The target is an SDR family NAD(P)-dependent oxidoreductase from Alphaproteobacteria, represented by this sequence: MADRFKGKVVIVTGSASGIGEATARRFVAEGAKVVLVDRNKDTLEKVAKSLPADQVMACAVDVSESRAVDGMVTAVVDRFGRLDVIVNNAGVHAWGRPCFHH

The starting design is a 93-residue minibinder: PPPLSEEEVREMAERLLEAVEEVVEEEVERYEEEEGLDFGDAVEVGVRLIPSLDLFVVNVVALPGANPEEAFRLYEDLLSDEFVERVAERLSQ

The site centers on a target strand carrying Val85, Ile86, Val87 and Asn88, which the binder's second strand runs alongside. The binder's second helix lays Phe72, Tyr75 and Leu79 over a hydrophobic patch around target Phe5 and Phe27, while its Ile50 and Leu53 meet a target helix at Val73. Salt bridges to target Arg4, Lys8, Arg26 and Asp70 border these contacts. All structures and binding outcomes here are computed rather than measured. Each mutant is built on the working design, the best so far, and compared with it.

F72R is computed to bind more weakly. Binder Phe72 lies against target Phe5, Arg26 and Phe27, whereas the arginine mutant cannot be placed reliably. A positive charge probably suits neither the aromatic patch nor the target arginine beside it.

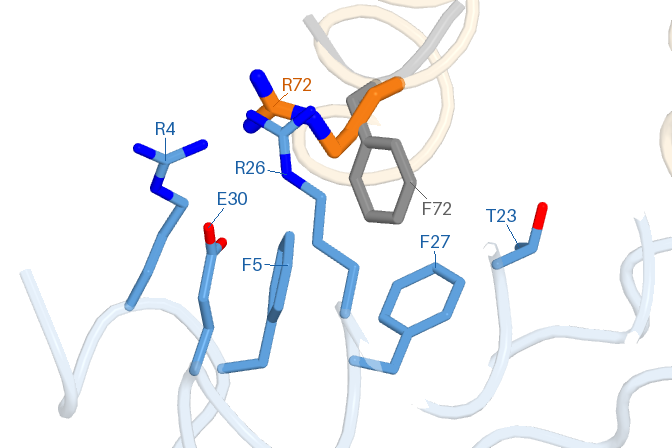
F72R laid onto the earlier design's pose near target Phe5, Arg26 and Phe27, with the old side chain gray, the new one orange and target residues blue. Each close-up shows one of several predicted models, with close polar atoms joined by dashes; the text goes by what most predictions agree on, which may be fewer bonds.

Introducing L53I+F72I+E76S lowers predicted affinity. The original residues touch target Val73 and Val77, the aromatic patch, and Arg4, where binder Glu76 forms a salt bridge. The mutant yields no dependable model of the complex, and the loss cannot be assigned to any one swap.

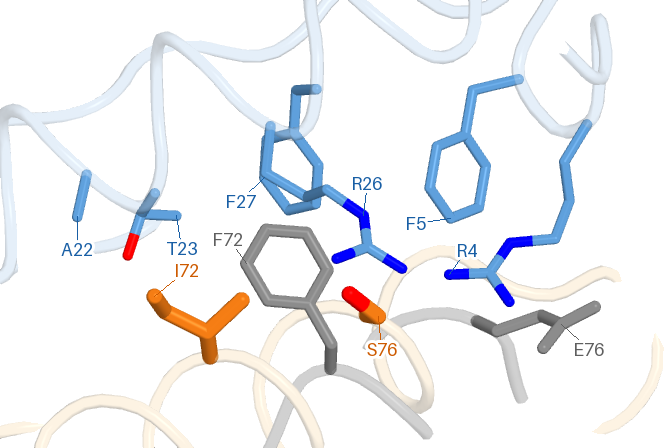
F72I and E76S near target Arg4, Phe5, Arg26 and Phe27.

With Y75A, modeled target engagement is reduced. The tyrosine reaches from the second helix to target Phe27 and Val87, and without it the binder's placement becomes uncertain. Alanine is probably too short to fill that space.

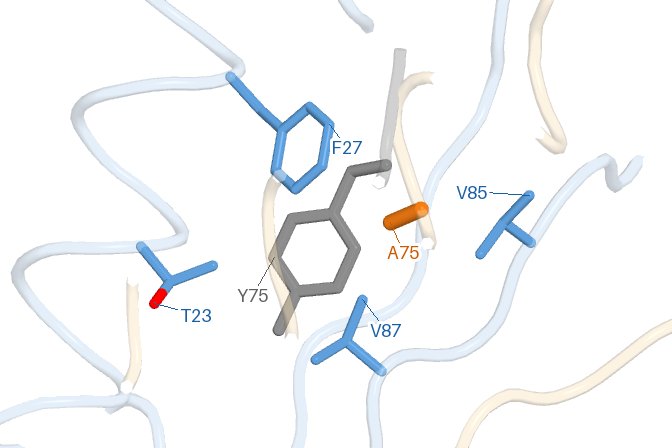
Y75A beside target Phe27 and Val87.

The prediction for N59E places it above the working design. On the second strand, binder Asn59 only grazes target Ile86, Asn88 and Trp95, while glutamate rests against Ile86 and Asn88 and hydrogen-bonds to the latter. Its extra reach may explain the gain, although the binder also shifts and its Arg48 loses the salt bridge to target Asp70. The swap is kept.

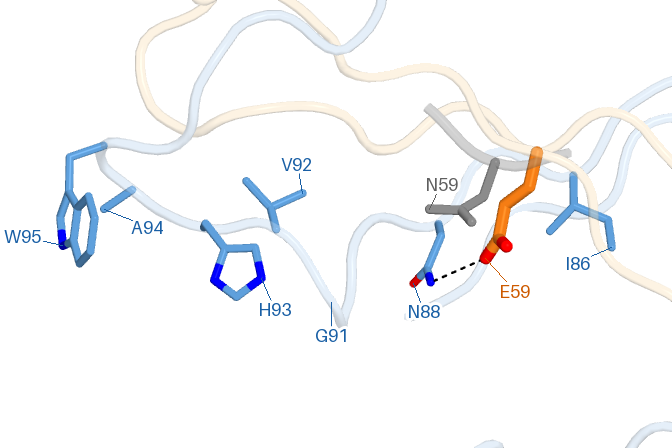
N59E with target Ile86, Asn88 and Trp95.

For L78V, the calculation gives tighter binding. Leucine at this second-helix position makes only glancing contact with target Val85, but valine nestles against it. A compact, branched side chain seems to fit better here despite being smaller, and it joins the working design.

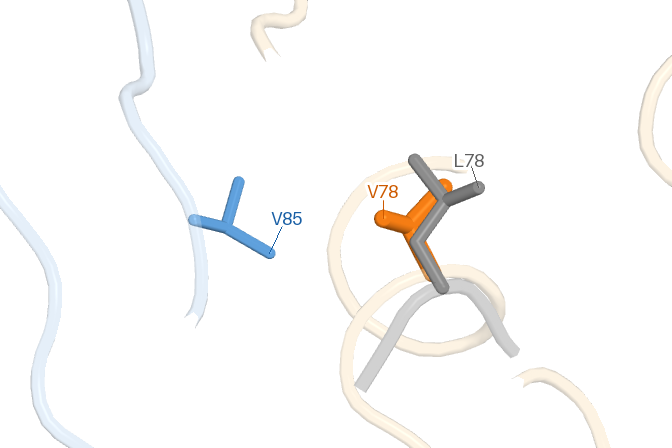
L78V next to target Val85.

Adding L49Y raises the expected affinity. Leu49, on the binder's first strand, has no lasting contact with the target, and tyrosine just brushes target Pro98. Aromatic rings often pair well with proline, but so light a touch offers only a tentative explanation. The tyrosine is carried forward.

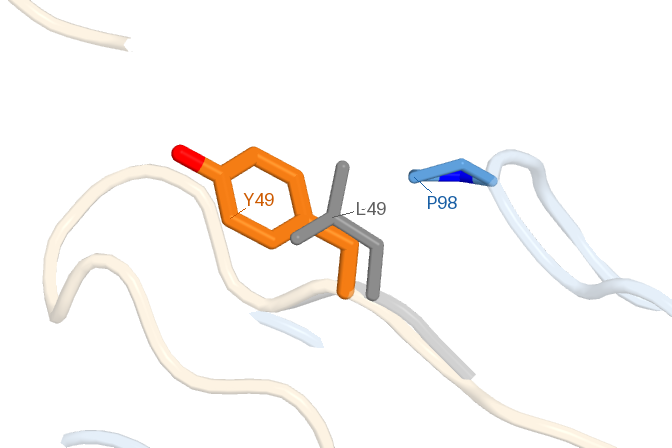
L49Y near target Pro98.

The modeled effect of V58M is weaker engagement. Both residues make the same backbone hydrogen bond from the second strand to target Ile86, but in the mutant, binder Val78 loses its contact with target Val85. The longer methionine may disturb that packing, and it is also generally less suited to strands than valine.

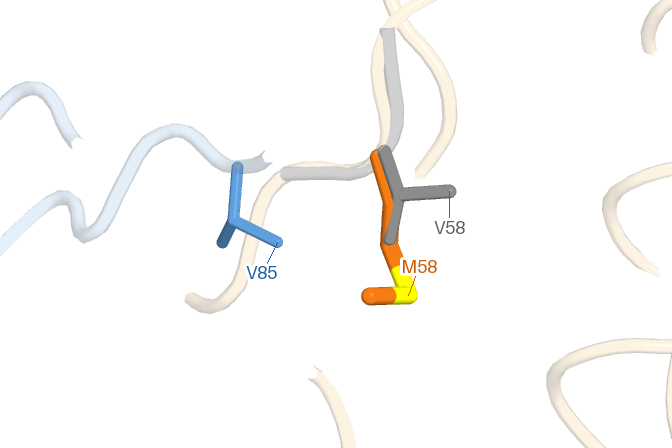
V58M beside target Val85.

A71M+V84K ranks above the working design in predicted binding. Binder position 71, on the second helix, makes no steady target contact before or after. On the third helix, Lys84 forms a salt bridge to target Asp84 that valine could not, though it also approaches the like charges of target Lys8 and Arg82.

The binder shifts as well. Its Glu21, Glu44 and Val58 gain contacts with target Phe100, Cys99 and Val85, respectively, while its Arg10 and Ala13 leave target Phe100 and its Leu17 leaves target His101. The salt bridge is a plausible contributor, but neither swap is tested alone, and both are kept.

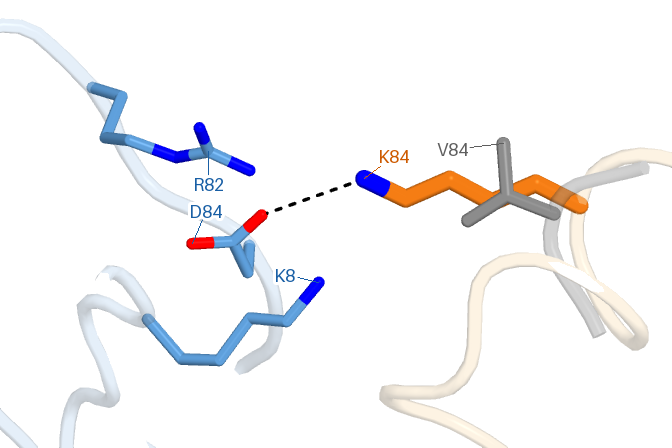
V84K among target Lys8, Arg82 and Asp84.

Tighter binding is computed for Y31L+A62V+E76D. Binder position 31, on the first helix, stays out of contact, and position 62 keeps its backbone hydrogen bond to target Asn88. The shorter Asp76 preserves the salt bridge to target Arg4 but gives up glutamate's packing against Arg4 and Phe5.

Elsewhere, binder Phe72 gains a backbone hydrogen bond to target Arg4, and binder Ala13 and Val78 return to target Phe100 and Val85. The recently gained contacts of binder Glu21, Glu44 and Val58 disappear. No single swap can be credited for this resettling, and all three go forward.

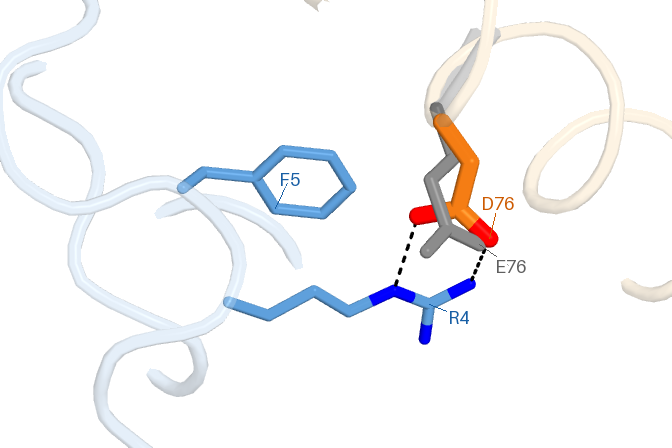
E76D with target Arg4 and Phe5.

Putting Y75I into the binder decreases its predicted affinity. Isoleucine still meets target Phe27 and Val87, but binder Phe72 loses its backbone bond to target Arg4, and binder Val78 parts from target Val85. New packing by binder Arg48 and Asp76 apparently does not compensate. Together with the alanine result, this suggests that the size and flat shape of tyrosine matter here.

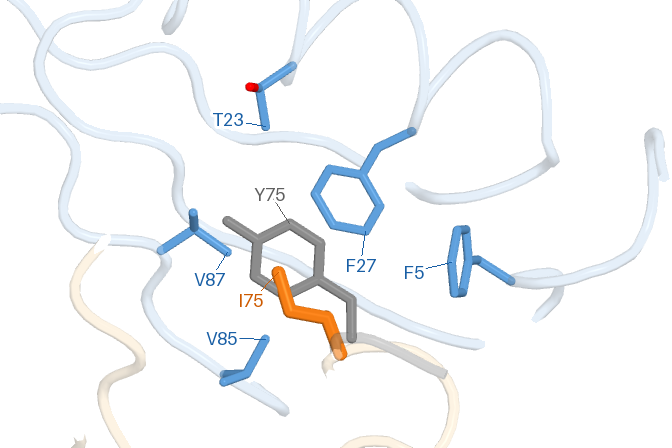
Y75I near target Phe27, Val85 and Val87.

F72A reduces engagement in the model. Phenylalanine now spans target Phe5, Thr23, Arg26 and Phe27, whereas alanine reaches only Arg26 and lacks the backbone bond to Arg4. Binder Tyr75 and Asp76 pick up some contact, but Asp76 also comes close to the like charge of target Glu30. As with the earlier swaps here, losing the broad aromatic surface is a likely cost.

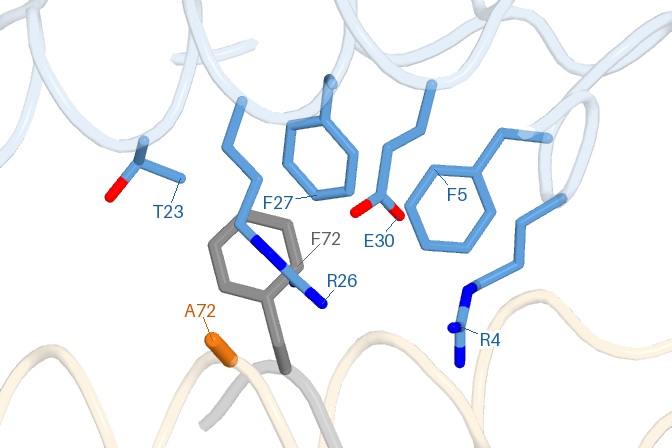
F72A with target Phe5, Thr23, Arg26 and Phe27.

V9L is predicted to be about level with the working design. Neither residue at this first-helix position touches the target consistently. Binder Ala13 and Leu17 lose contact with target Phe100 at no evident cost, and the swap is not adopted.

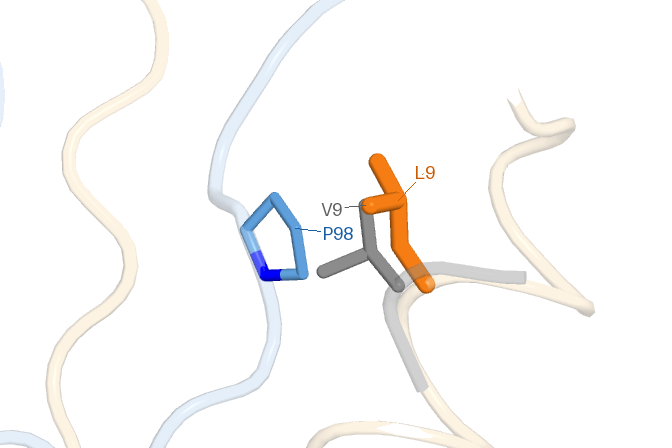
V9L shown with target Pro98.

Y49W+E59Y is computed to bind far more weakly. Binder Trp49 lacks the backbone hydrogen bond that Tyr49 by now makes with target Pro98. Binder Tyr59 still touches target Ile86 but loses glutamate's packing and hydrogen bond with Asn88. The binder shifts, separating its Leu17 from target Phe100 and breaking the bonds from its Ser52 to target Asp70. Either bulkier residue, or both, could be responsible.

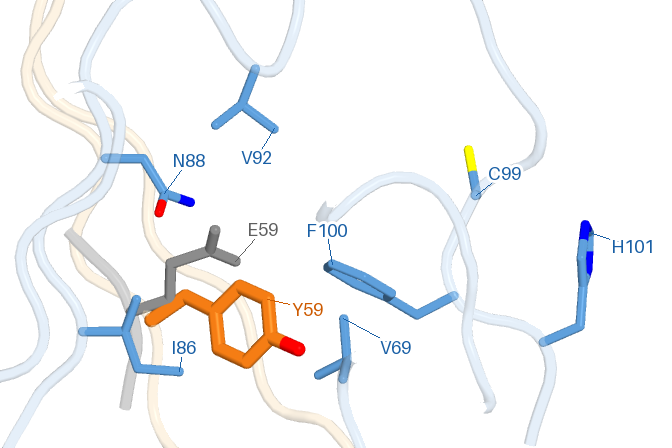
E59Y near target Ile86, Asn88 and Phe100.

Introducing L17I+P51H+R73Q lowers the expected affinity. On the first helix, isoleucine loses leucine's hold on target Phe100 and His101. Binder loop position 51 only skims target Asp70 either way, and glutamine at 73 removes a positive charge near target Arg4. Binder Leu79 gains contact with target Asp84, but binder Ser52 and Val78 lose theirs with target Asp70 and Val85. Any relief of repulsion seems outweighed, though the swaps' effects cannot be separated.

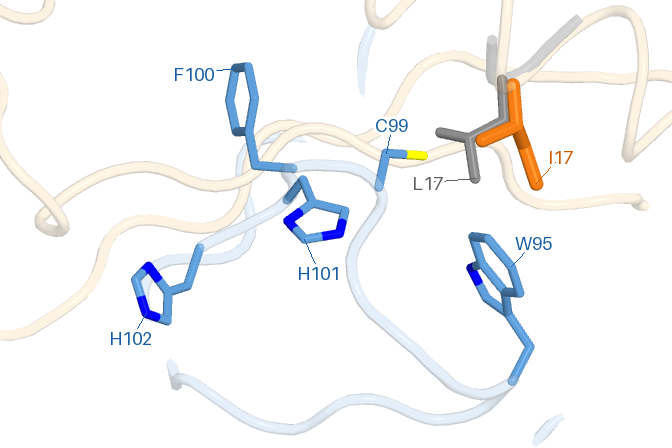
L17I near target Phe100, His101 and His102.

With E59K, predicted engagement falls sharply. Glutamate fits against target Ile86 and hydrogen-bonds to Asn88, while the lysine mutant finds no reliable binding arrangement. Lysine is longer, oppositely charged and unable to accept a hydrogen bond with its charged tip, and any of these differences could matter.

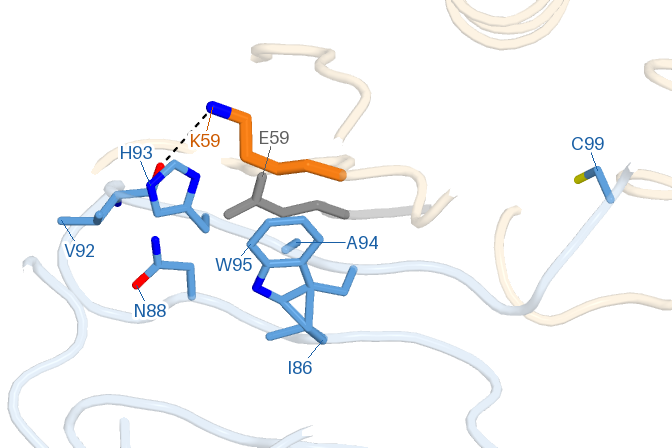
E59K with target Ile86, Asn88 and Trp95.

The calculation places R10V roughly level with the working design. Arg10, on the binder's first helix, leans on target Phe100, and valine makes no lasting contact. That interaction appears dispensable, but the swap brings no gain and arginine stays.

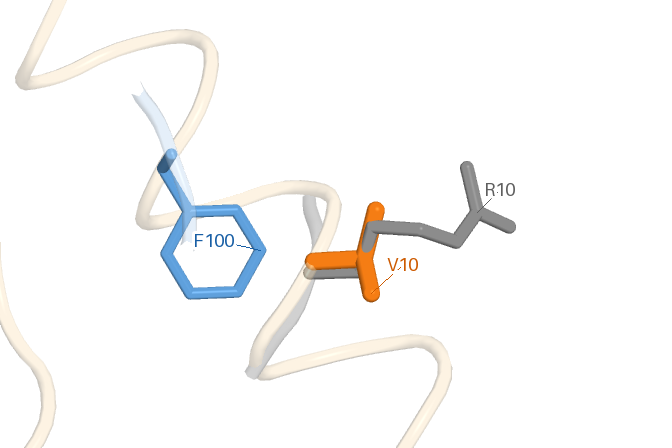
R10V near target Phe100.

Computed binding is essentially unaltered by R48P. Arginine on the first strand touches target Trp95 and Cys99 and hydrogen-bonds to the Trp95 backbone, whereas proline sits against target Trp95 and Arg97. Proline often disrupts strands, but here its packing may offset what is lost. The working design keeps arginine.

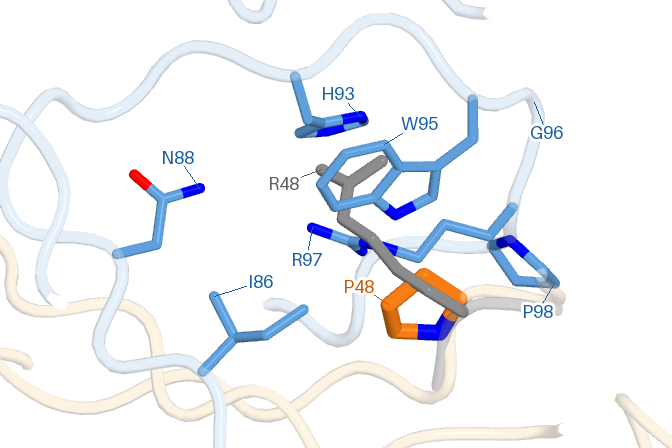
R48P beside target Trp95, Arg97 and Pro98.

The best design carries Y31L+L49Y+N59E+A62V+A71M+E76D+L78V+V84K, has a confidently modeled interface, and is predicted to bind far better than the start: PPPLSEEEVREMAERLLEAVEEVVEEEVERLEEEEGLDFGDAVEVGVRYIPSLDLFVVEVVVLPGANPEEMFRLYDDVLSDEFKERVAERLSQ

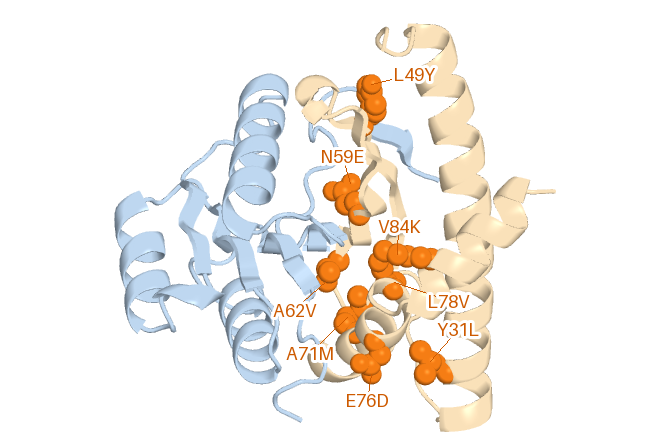
The final complex, with the target pale blue, the binder pale orange and side chains that differ from the start as orange spheres.

Against this target, the predictions favor a binder that combines backbone pairing with closely fitted hydrophobic side chains. Binder Val58, Val60 and Val62 pair with the target backbone at Ile86 and Asn88, while binder Val47 and Tyr49 pair with target Phe100 and Pro98. Within these strands, the models prefer valine to methionine at 58 and tyrosine to leucine at 49. At 59 they favor glutamate, which can hydrogen-bond to target Asn88.

On the second helix, they favor aromatic rings at 72 and 75 over the patch around target Phe27, and a compact valine at 78 against target Val85. Binder Leu79, Ile50, Leu53 and Leu17 extend the nonpolar contact, and binder Asp76, Asp81 and Lys84 complement target Arg4, Lys8 and Asp84, though none of these is tested alone. Positions 9, 10 and 48 tolerate the swaps tried. The predictions argue against removing the rings at 72 or 75, and most strongly against lysine at 59 or the combination of tryptophan at 49 with tyrosine at 59.